# Reshaping a minibinder against a Paracoccus AsnC family protein

The starting design was a 94-residue minibinder that laid its first strand alongside a strand of its target, an AsnC family protein from Paracoccus. All structures and binding effects described here came from computation, not experiment.

Target sequence: MRPVFVQFRCVPGQTYAVADAIYEREIVSELYSTSGDYDLMAKVYIPEDEDVGHYLSENLFGIDGIMRTLTTMTFKAF

Starting binder sequence: GEDLDEFTVVFEDDDNPPEDLKDLLDLDGDIVLFVATFENDGNDPFDDGDEPVWVHLQILKKDGDDVTFYNVPVKIPRAELNALIDQLEALAAQ

This is the structural model for those sequences.
Amino acid sequence: MRPVFVQFRCVPGQTYAVADAIYEREIVSELYSTSGDYDLMAKVYIPEDEDVGHYLSENLFGIDGIMRTLTTMTFKAF
Amino acid sequence: GEDLDEFTVVFEDDDNPPEDLKDLLDLDGDIVLFVATFENDGNDPFDDGDEPVWVHLQILKKDGDDVTFYNVPVKIPRAELNALIDQLEALAAQ
């Protein structure tokens, strides 16, 4: 399993609806409300045999009310 | 405390961005952190659209006691994102 972090900037007033839709996808291990340029941050585990882009497109992206995303992958860590 | 050195490179040549990126990643030192961030004005950065995605590569290298931070913004066509991910995973496995 590979961890990926996705941050979402939501349409004002729609953050709770977006958060509910993210939870309904059932692939998110952790979901946080954040301050700054983004409203939500999700931690998603990607199966080792899946293409990251395809998996996220199929299982996470496409939710109404999202204006901007930031997807963060780690390749090597301490 | 010591500040990390940071070098920001913007690739203006759409024809060969992965080759230029590979040369930058082959710098001396041990990679102790390697992160790629895909910035998208919109929902899905991995869809089949025509607009390129800003990819920010953040690399922390250690050479003895010297620590250097590289922040490399690269503009990547969406069609190339999966190939880029494969290249980055292969480099990290070395």

Binder residues F34, A36, F38 and N40 formed a ladder of backbone hydrogen bonds with the target stretch from T69 to K76. The following loop, D41 to F46, reached across to the target's S57, F61 and their neighbors. The binder's second helix covered the target's M73 and F75 and formed a salt bridge with its R2.

At each step, a script made one or two replacements in the template, meaning the best design so far.

## Step 1: G42S/I85V

The binder's loop residue G42 made backbone hydrogen bonds with the target's M67 and T69, while I85, in the second helix, rested on target M73. In the G42S/I85V variant, the predicted association was weaker than in the template, which was retained.

S42 still bonded to T69 but let go of M67. V85 kept M73 and also met target V52. Adding a side chain at 42 may have disturbed the loop, though the two effects could not be separated.

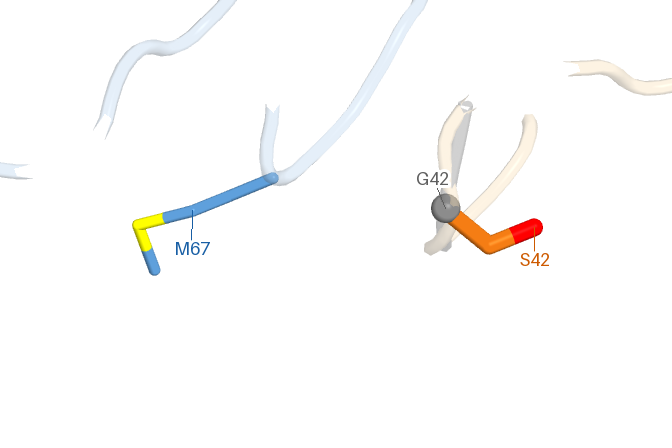
G42S near target M67, with the old side chain in gray, the new one in orange and target residues in blue. Dashes in these pictures mark polar contacts in a single prediction; some don't hold up in repeat predictions, and the text doesn't count them.

## Step 2: N40W/D44V

Binder N40 paired its backbone with target T69. In the loop, D44 hydrogen-bonded to target S57 and lay against F61. Bearing N40W/D44V, the binder was predicted to bind far less strongly, and the pair was dropped.

No reliable complex emerged. Valine cannot make aspartate's side-chain hydrogen bond, a plausible cost, but the tryptophan may also have contributed.

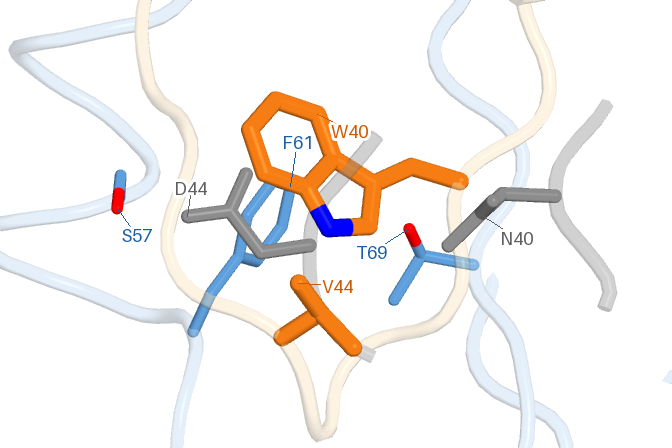
N40W/D44V with target S57, F61 and T69.

## Step 3: A36Y/N40H

Binder A36 bonded to the backbone of target M73, its methyl group against F75, while N40 paired with T69. In the modelled complex, A36Y/N40H bound much less favorably than the template and was discarded.

Its placement was uncertain. Tyrosine might have overfilled the space beside F75, although neither replacement was tested alone.

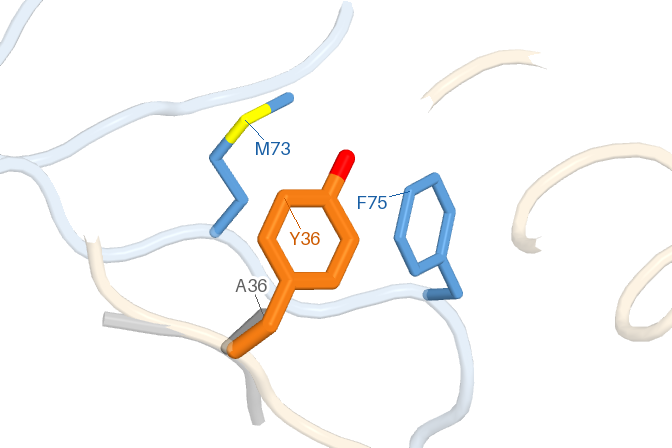
A36Y beside target M73 and F75.

## Step 4: N40D/F46I

Here the N40 rung opposite target T69 changed along with the binder's loop residue F46, which touched target G53 and F61. Adding N40D/F46I was expected to make binding far weaker, so the template stood.

There was no trustworthy pose to inspect. Aspartate is a poor strand former, and isoleucine lacks phenylalanine's reach, so either could have been responsible.

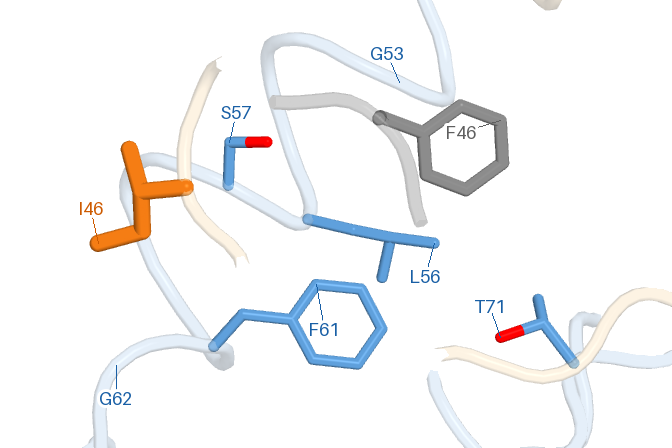
F46I, with the variant laid onto the earlier design's pose, among target G53, L56, S57 and F61.

## Step 5: G42A

This replacement added just a methyl group to the binder glycine that bonded to target M67 and T69. Versus the template, G42A was predicted to bind far worse and was rejected.

The binder no longer settled convincingly on the target. Glycine can adopt backbone angles that strain other residues, and this loop probably relied on that freedom.

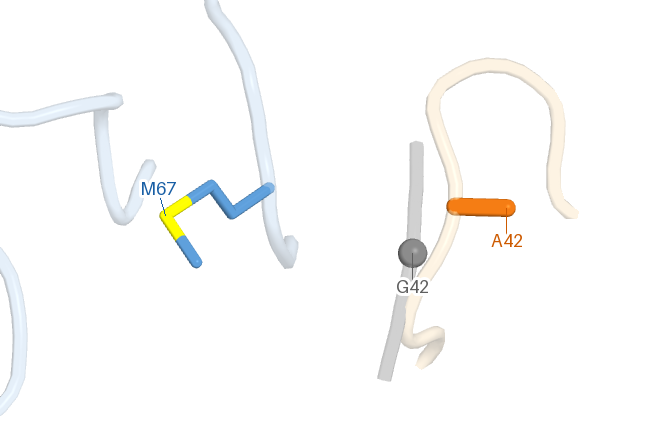
G42A next to target M67.

## Step 6: F38Y/D41L

Binder F38 paired with the backbone of target T71 and nestled against T71 and M73. Loop residue D41 formed a salt bridge with target R68. Predicted affinity for F38Y/D41L fell far below the template's, and neither change was kept.

The model gave no dependable arrangement. Leucine cannot form the salt bridge, and tyrosine might have pushed a hydroxyl into a greasy spot.

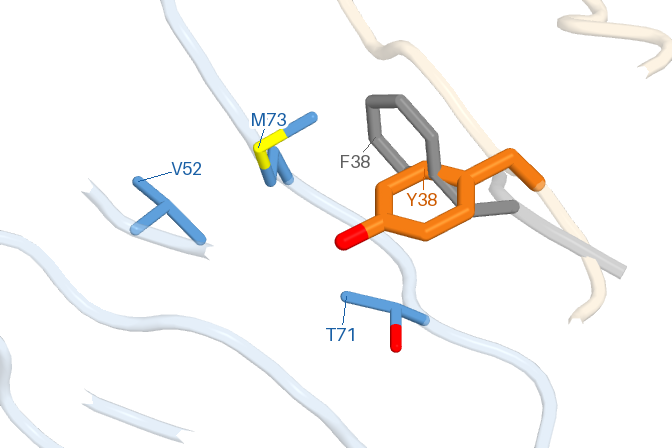
F38Y with target V52, T71 and M73.

## Step 7: F34D/A92L

Binder F34 made backbone bonds with target F75 and K76, and both it and the helix residue A92 touched F75. In the F34D/A92L variant, the computed association was much weaker, leaving the template unchanged.

No well-defined complex formed. A charge beside the F75 ring would probably be costly, and leucine may have crowded that ring from the helix side.

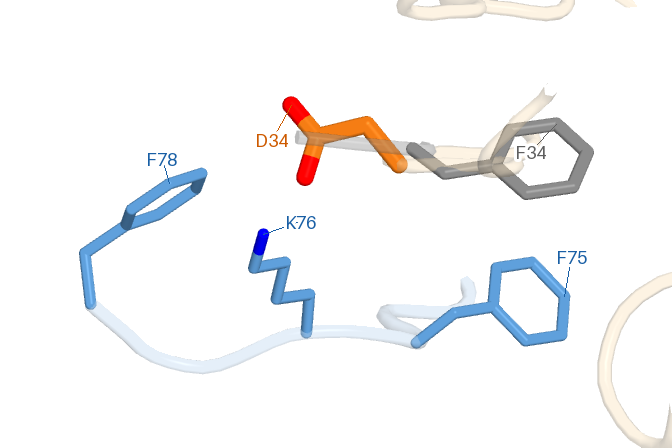
F34D near target F75, K76 and F78.

## Step 8: N43Y/P45L

In the binder's loop, N43 hydrogen-bonded to the backbone of target G62 and I63 and touched I66, while P45 sat against F61. Carrying N43Y/P45L, the binder was expected to hold the target far less strongly and was set aside.

The pose was unresolved. Losing a compact polar group and a rigid proline together may have undone the loop's shape.

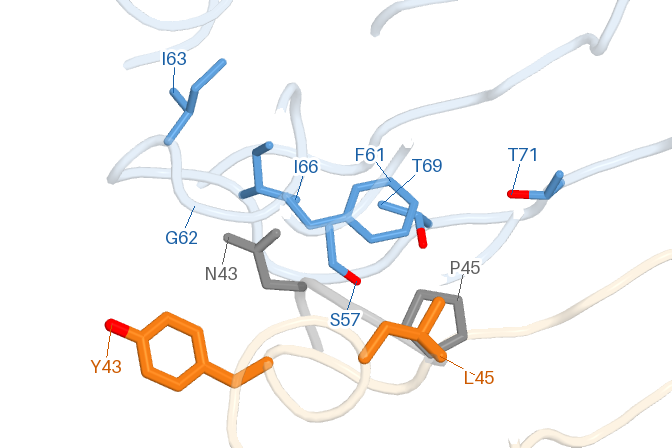
N43Y/P45L facing target F61, G62, I63 and I66.

## Step 9: L88D

Binder L88, in the second helix, was among the nonpolar residues around target F75. In the modelled complex, L88D bound far less favorably than the template and went no further.

It could not be placed with confidence. Burying a carboxylate against an aromatic ring likely cost both hydrophobic contact and the charge's surrounding water, and may have destabilized the helix too.

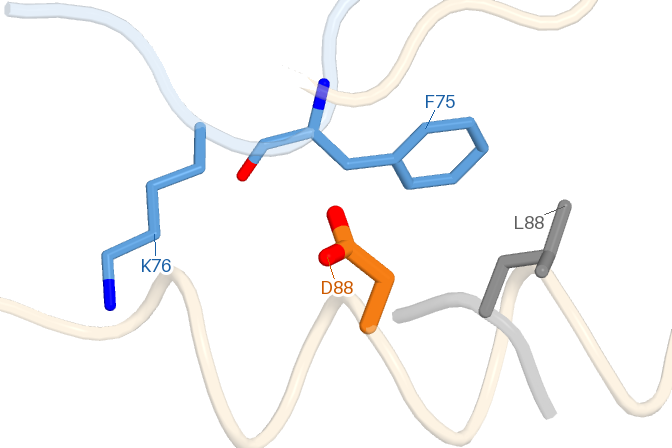
L88D, with the variant laid onto the earlier design's pose, beside target F75 and K76.

## Step 10: N40F

Binder N40, whose contact was its backbone bond to target T69, was now replaced alone. Adding N40F was predicted to tighten binding, and the variant became the template.

F40 kept that bond. Nearby, binder F46 gained contact with target L56, while G42 lost its backbone pairing with T69. The new ring had no steady target contact to explain the gain. It may have supported the binder's own structure at the strand's end, which would also mean that bulk alone did not explain step 2.

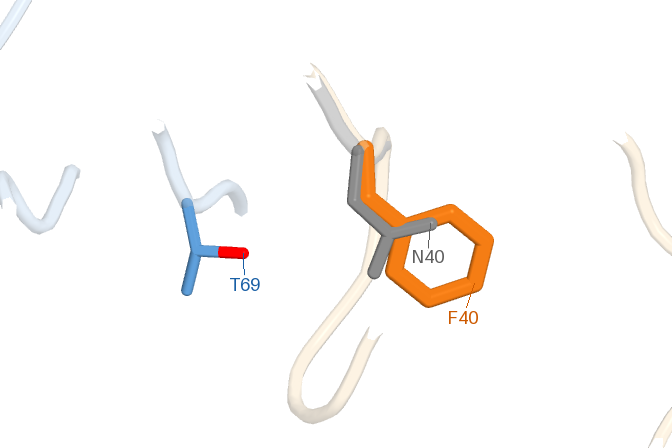
N40F opposite target T69.

## Step 11: D44L

Binder D44 hydrogen-bonded to target S57 and leaned on S57 and F61. Versus the new template, D44L was computed to bind far worse and was not adopted.

L44 only grazed target L56 and S57, and its neighbor N43 lost hold of target G62 and I66. New contacts elsewhere, with target Y38 and D51, did not compensate. Together with step 2, this suggested that the aspartate anchored the loop in a way nonpolar side chains could not.

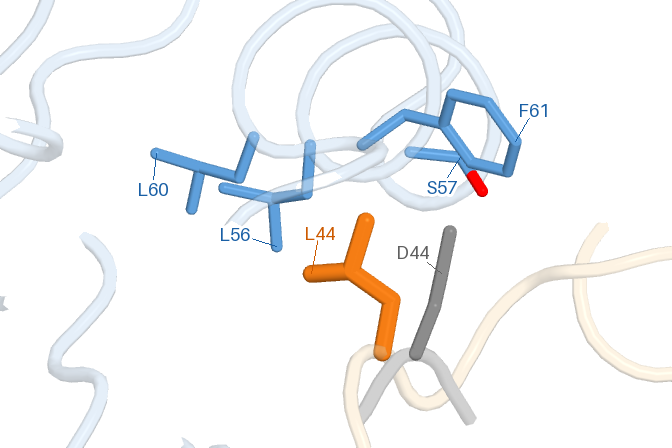
D44L with target L56, S57, L60 and F61.

## Step 12: V35N/E39Y

On the binder's first strand, V35 brushed target T72 through T74, and E39 lay against L70. With V35N/E39Y, predicted affinity declined, so the template remained.

Y39 still touched L70, and N35 made only glancing contacts. These similar contacts did not explain the decline, though asparagine suits a strand less well than valine.

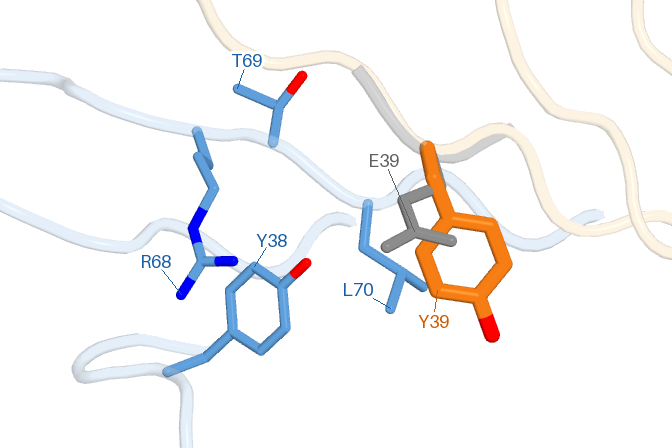
E39Y near target Y38, R68, T69 and L70.

## Step 13: T37Q/E89D

The binder's strand residue T37 touched target T72. In the helix, E89 formed the salt bridge with target R2 and contacted F75. In the T37Q/E89D variant, the predicted association was stronger, and both replacements entered the template.

Q37 reached target L70 as well as T72 and hydrogen-bonded to the latter. D89 preserved both of the glutamate's contacts, and binder V32 picked up target F78. Glutamine's longer polar arm plausibly helped, but credit belonged to the pair.

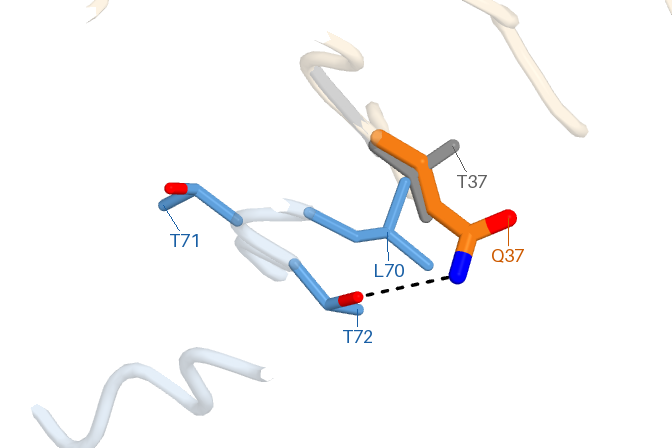
T37Q across from target L70, T71 and T72.

## Step 14: D47W/V53L

The binder's loop residue D47 only skimmed target S57, and its V53, in the second strand, had no consistent target contact. Bearing D47W/V53L, the binder was predicted to bind less strongly, and the changes were dropped.

Neither new side chain gained a real foothold. Farther away, binder F34 lost target K76 and V35 lost T74, hinting that the larger residues had shifted the binder and loosened the strand pairing.

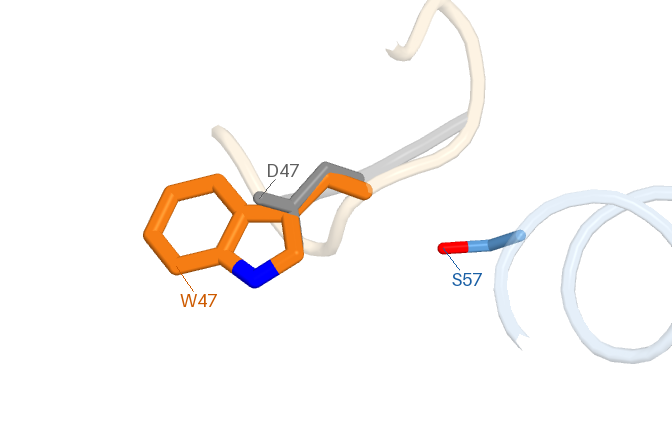
D47W near target S57.

## Step 15: G42A

G42A returned on the updated template, where the binder's glycine made a backbone bond with target M67. In the modelled complex, the variant bound far less favorably and was rejected.

A42 lost that bond and scarcely reached M67. Binder D44 also eased away from target S57, and F46 from L56. This fitted the idea that one methyl group could distort the whole loop.

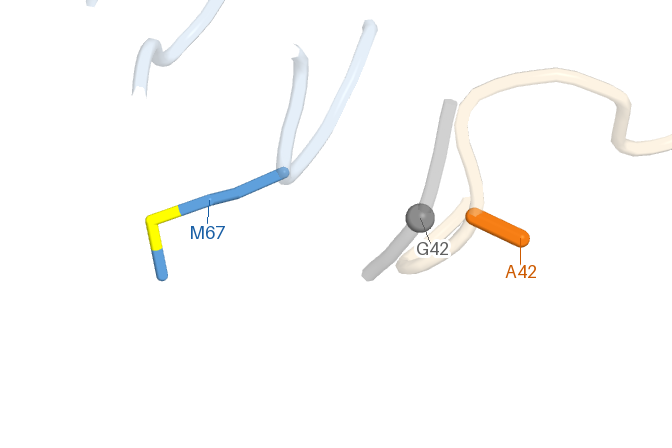
G42A beside target M67.

## Step 16: P45V

Binder P45 rested against the ring of target F61. Adding P45V was expected to weaken binding greatly, so proline stayed.

V45 met target S57 instead, and binder D44 lost its hydrogen bond there. Binder F40 gained contact with F61, but V35 lost target T74. Proline's constrained backbone had probably held the neighboring aspartate in position.

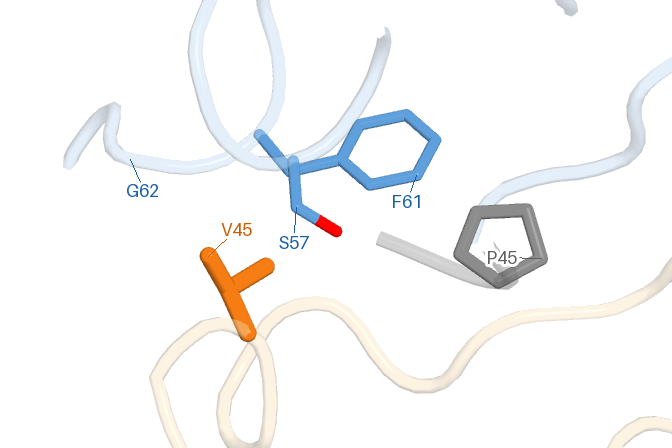
P45V, with the old binder laid onto the new pose, near target S57, F61 and G62.

## Step 17: E39D

In this template, the binder's strand residue E39 formed a salt bridge with target R68 and touched L70. Versus the template, E39D was predicted to bind about equally well and was not carried forward.

D39 kept both contacts, while hydrogen bonds in the adjoining loop rearranged. A shorter acid could apparently still reach the flexible arginine.

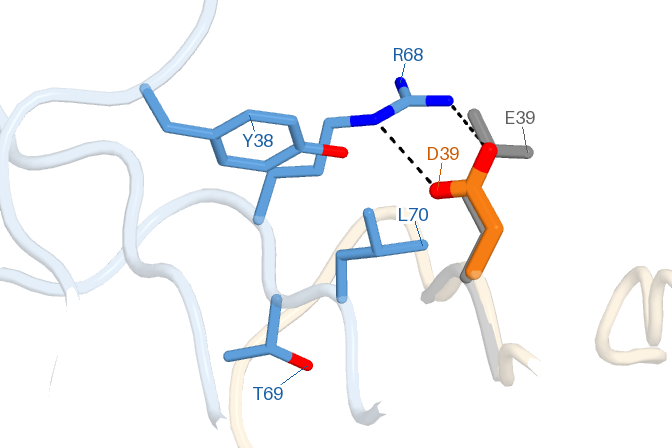
E39D with target Y38, R68, T69 and L70.

## Step 18: F34L/N43E

Binder F34 bonded to the backbone of target F75 and K76 and lay against both. Loop residue N43 hydrogen-bonded to target G62 and I63 and touched I66. Predicted affinity improved with F34L/N43E, making it the template.

L34 kept the backbone bonds and nonpolar contact with F75. E43 bonded to the backbone of G62 and I63, kept I66, and added F61 and a bond to T69. Binder G42 regained T69 too, although F46 lost F61. A better-seated loop may explain the gain, but neither replacement was isolated.

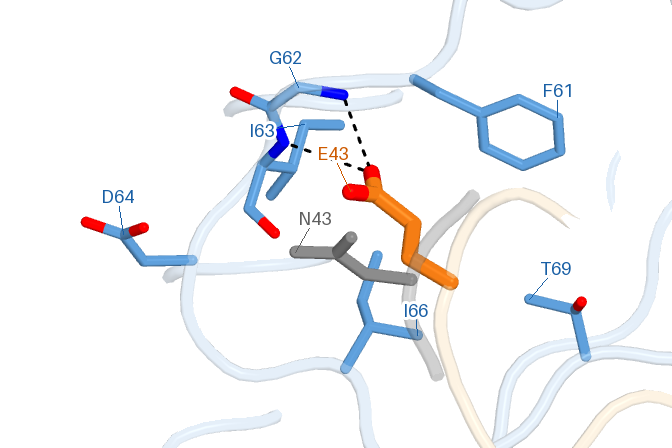
N43E among target F61, G62, I63, I66 and T69.

## Step 19: G42A/G49D

Binder G42 now bonded to both target M67 and T69, while G49, later in the loop, made no lasting target contact. In the G42A/G49D variant, the computed association was weaker, and the template was kept.

A42 held M67 but lost T69, and binder E43 slipped from target F61 and G62. D49 still found no steady partner. The disruption resembled earlier changes at 42, though G49D's share was unknown.

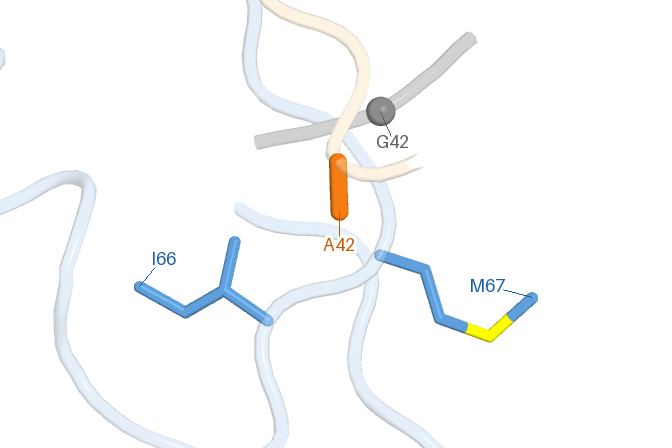
G42A near target I66 and M67.

## What this target wants from a binder

The best design came from step 18 and carried F34L/T37Q/N40F/N43E/E89D. It was predicted to bind far better than the starting design, with a confidently modelled interface.

Final binder sequence: GEDLDEFTVVFEDDDNPPEDLKDLLDLDGDIVLLVAQFEFDGEDPFDDGDEPVWVHLQILKKDGDDVTFYNVPVKIPRAELNALIDQLDALAAQ

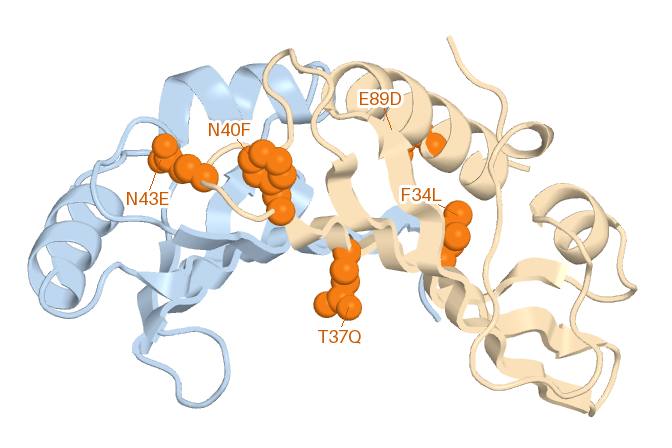
The final complex, with the target in pale blue, the binder in pale orange and side chains that differ from the start as orange spheres.

The predictions favored a strand paired with the target's T69 to K76 through binder positions 34, 36, 38 and 40. The best version had leucine at 34, a small alanine at 36 and phenylalanines at 38 and 40. Between them, Q37 lay over target L70 and T72, and either acid served at 39, opposite target R68.

Around the target's M73 and F75, the models preferred nonpolar cover from binder L34, A36, F38, I85, L88 and A92. Acids fitted at the margins, with D89 meeting target R2 and D41 meeting R68.

In the binder's loop, the predictions favored glycine at 42, a polar side chain such as glutamate at 43 to meet the target's backbone, aspartate at 44 for target S57, and proline at 45 against F61. They argued against any tested side chain at 42, nonpolar replacements at 44, removal of the proline, and a charge in the hydrophobic cover over target F75.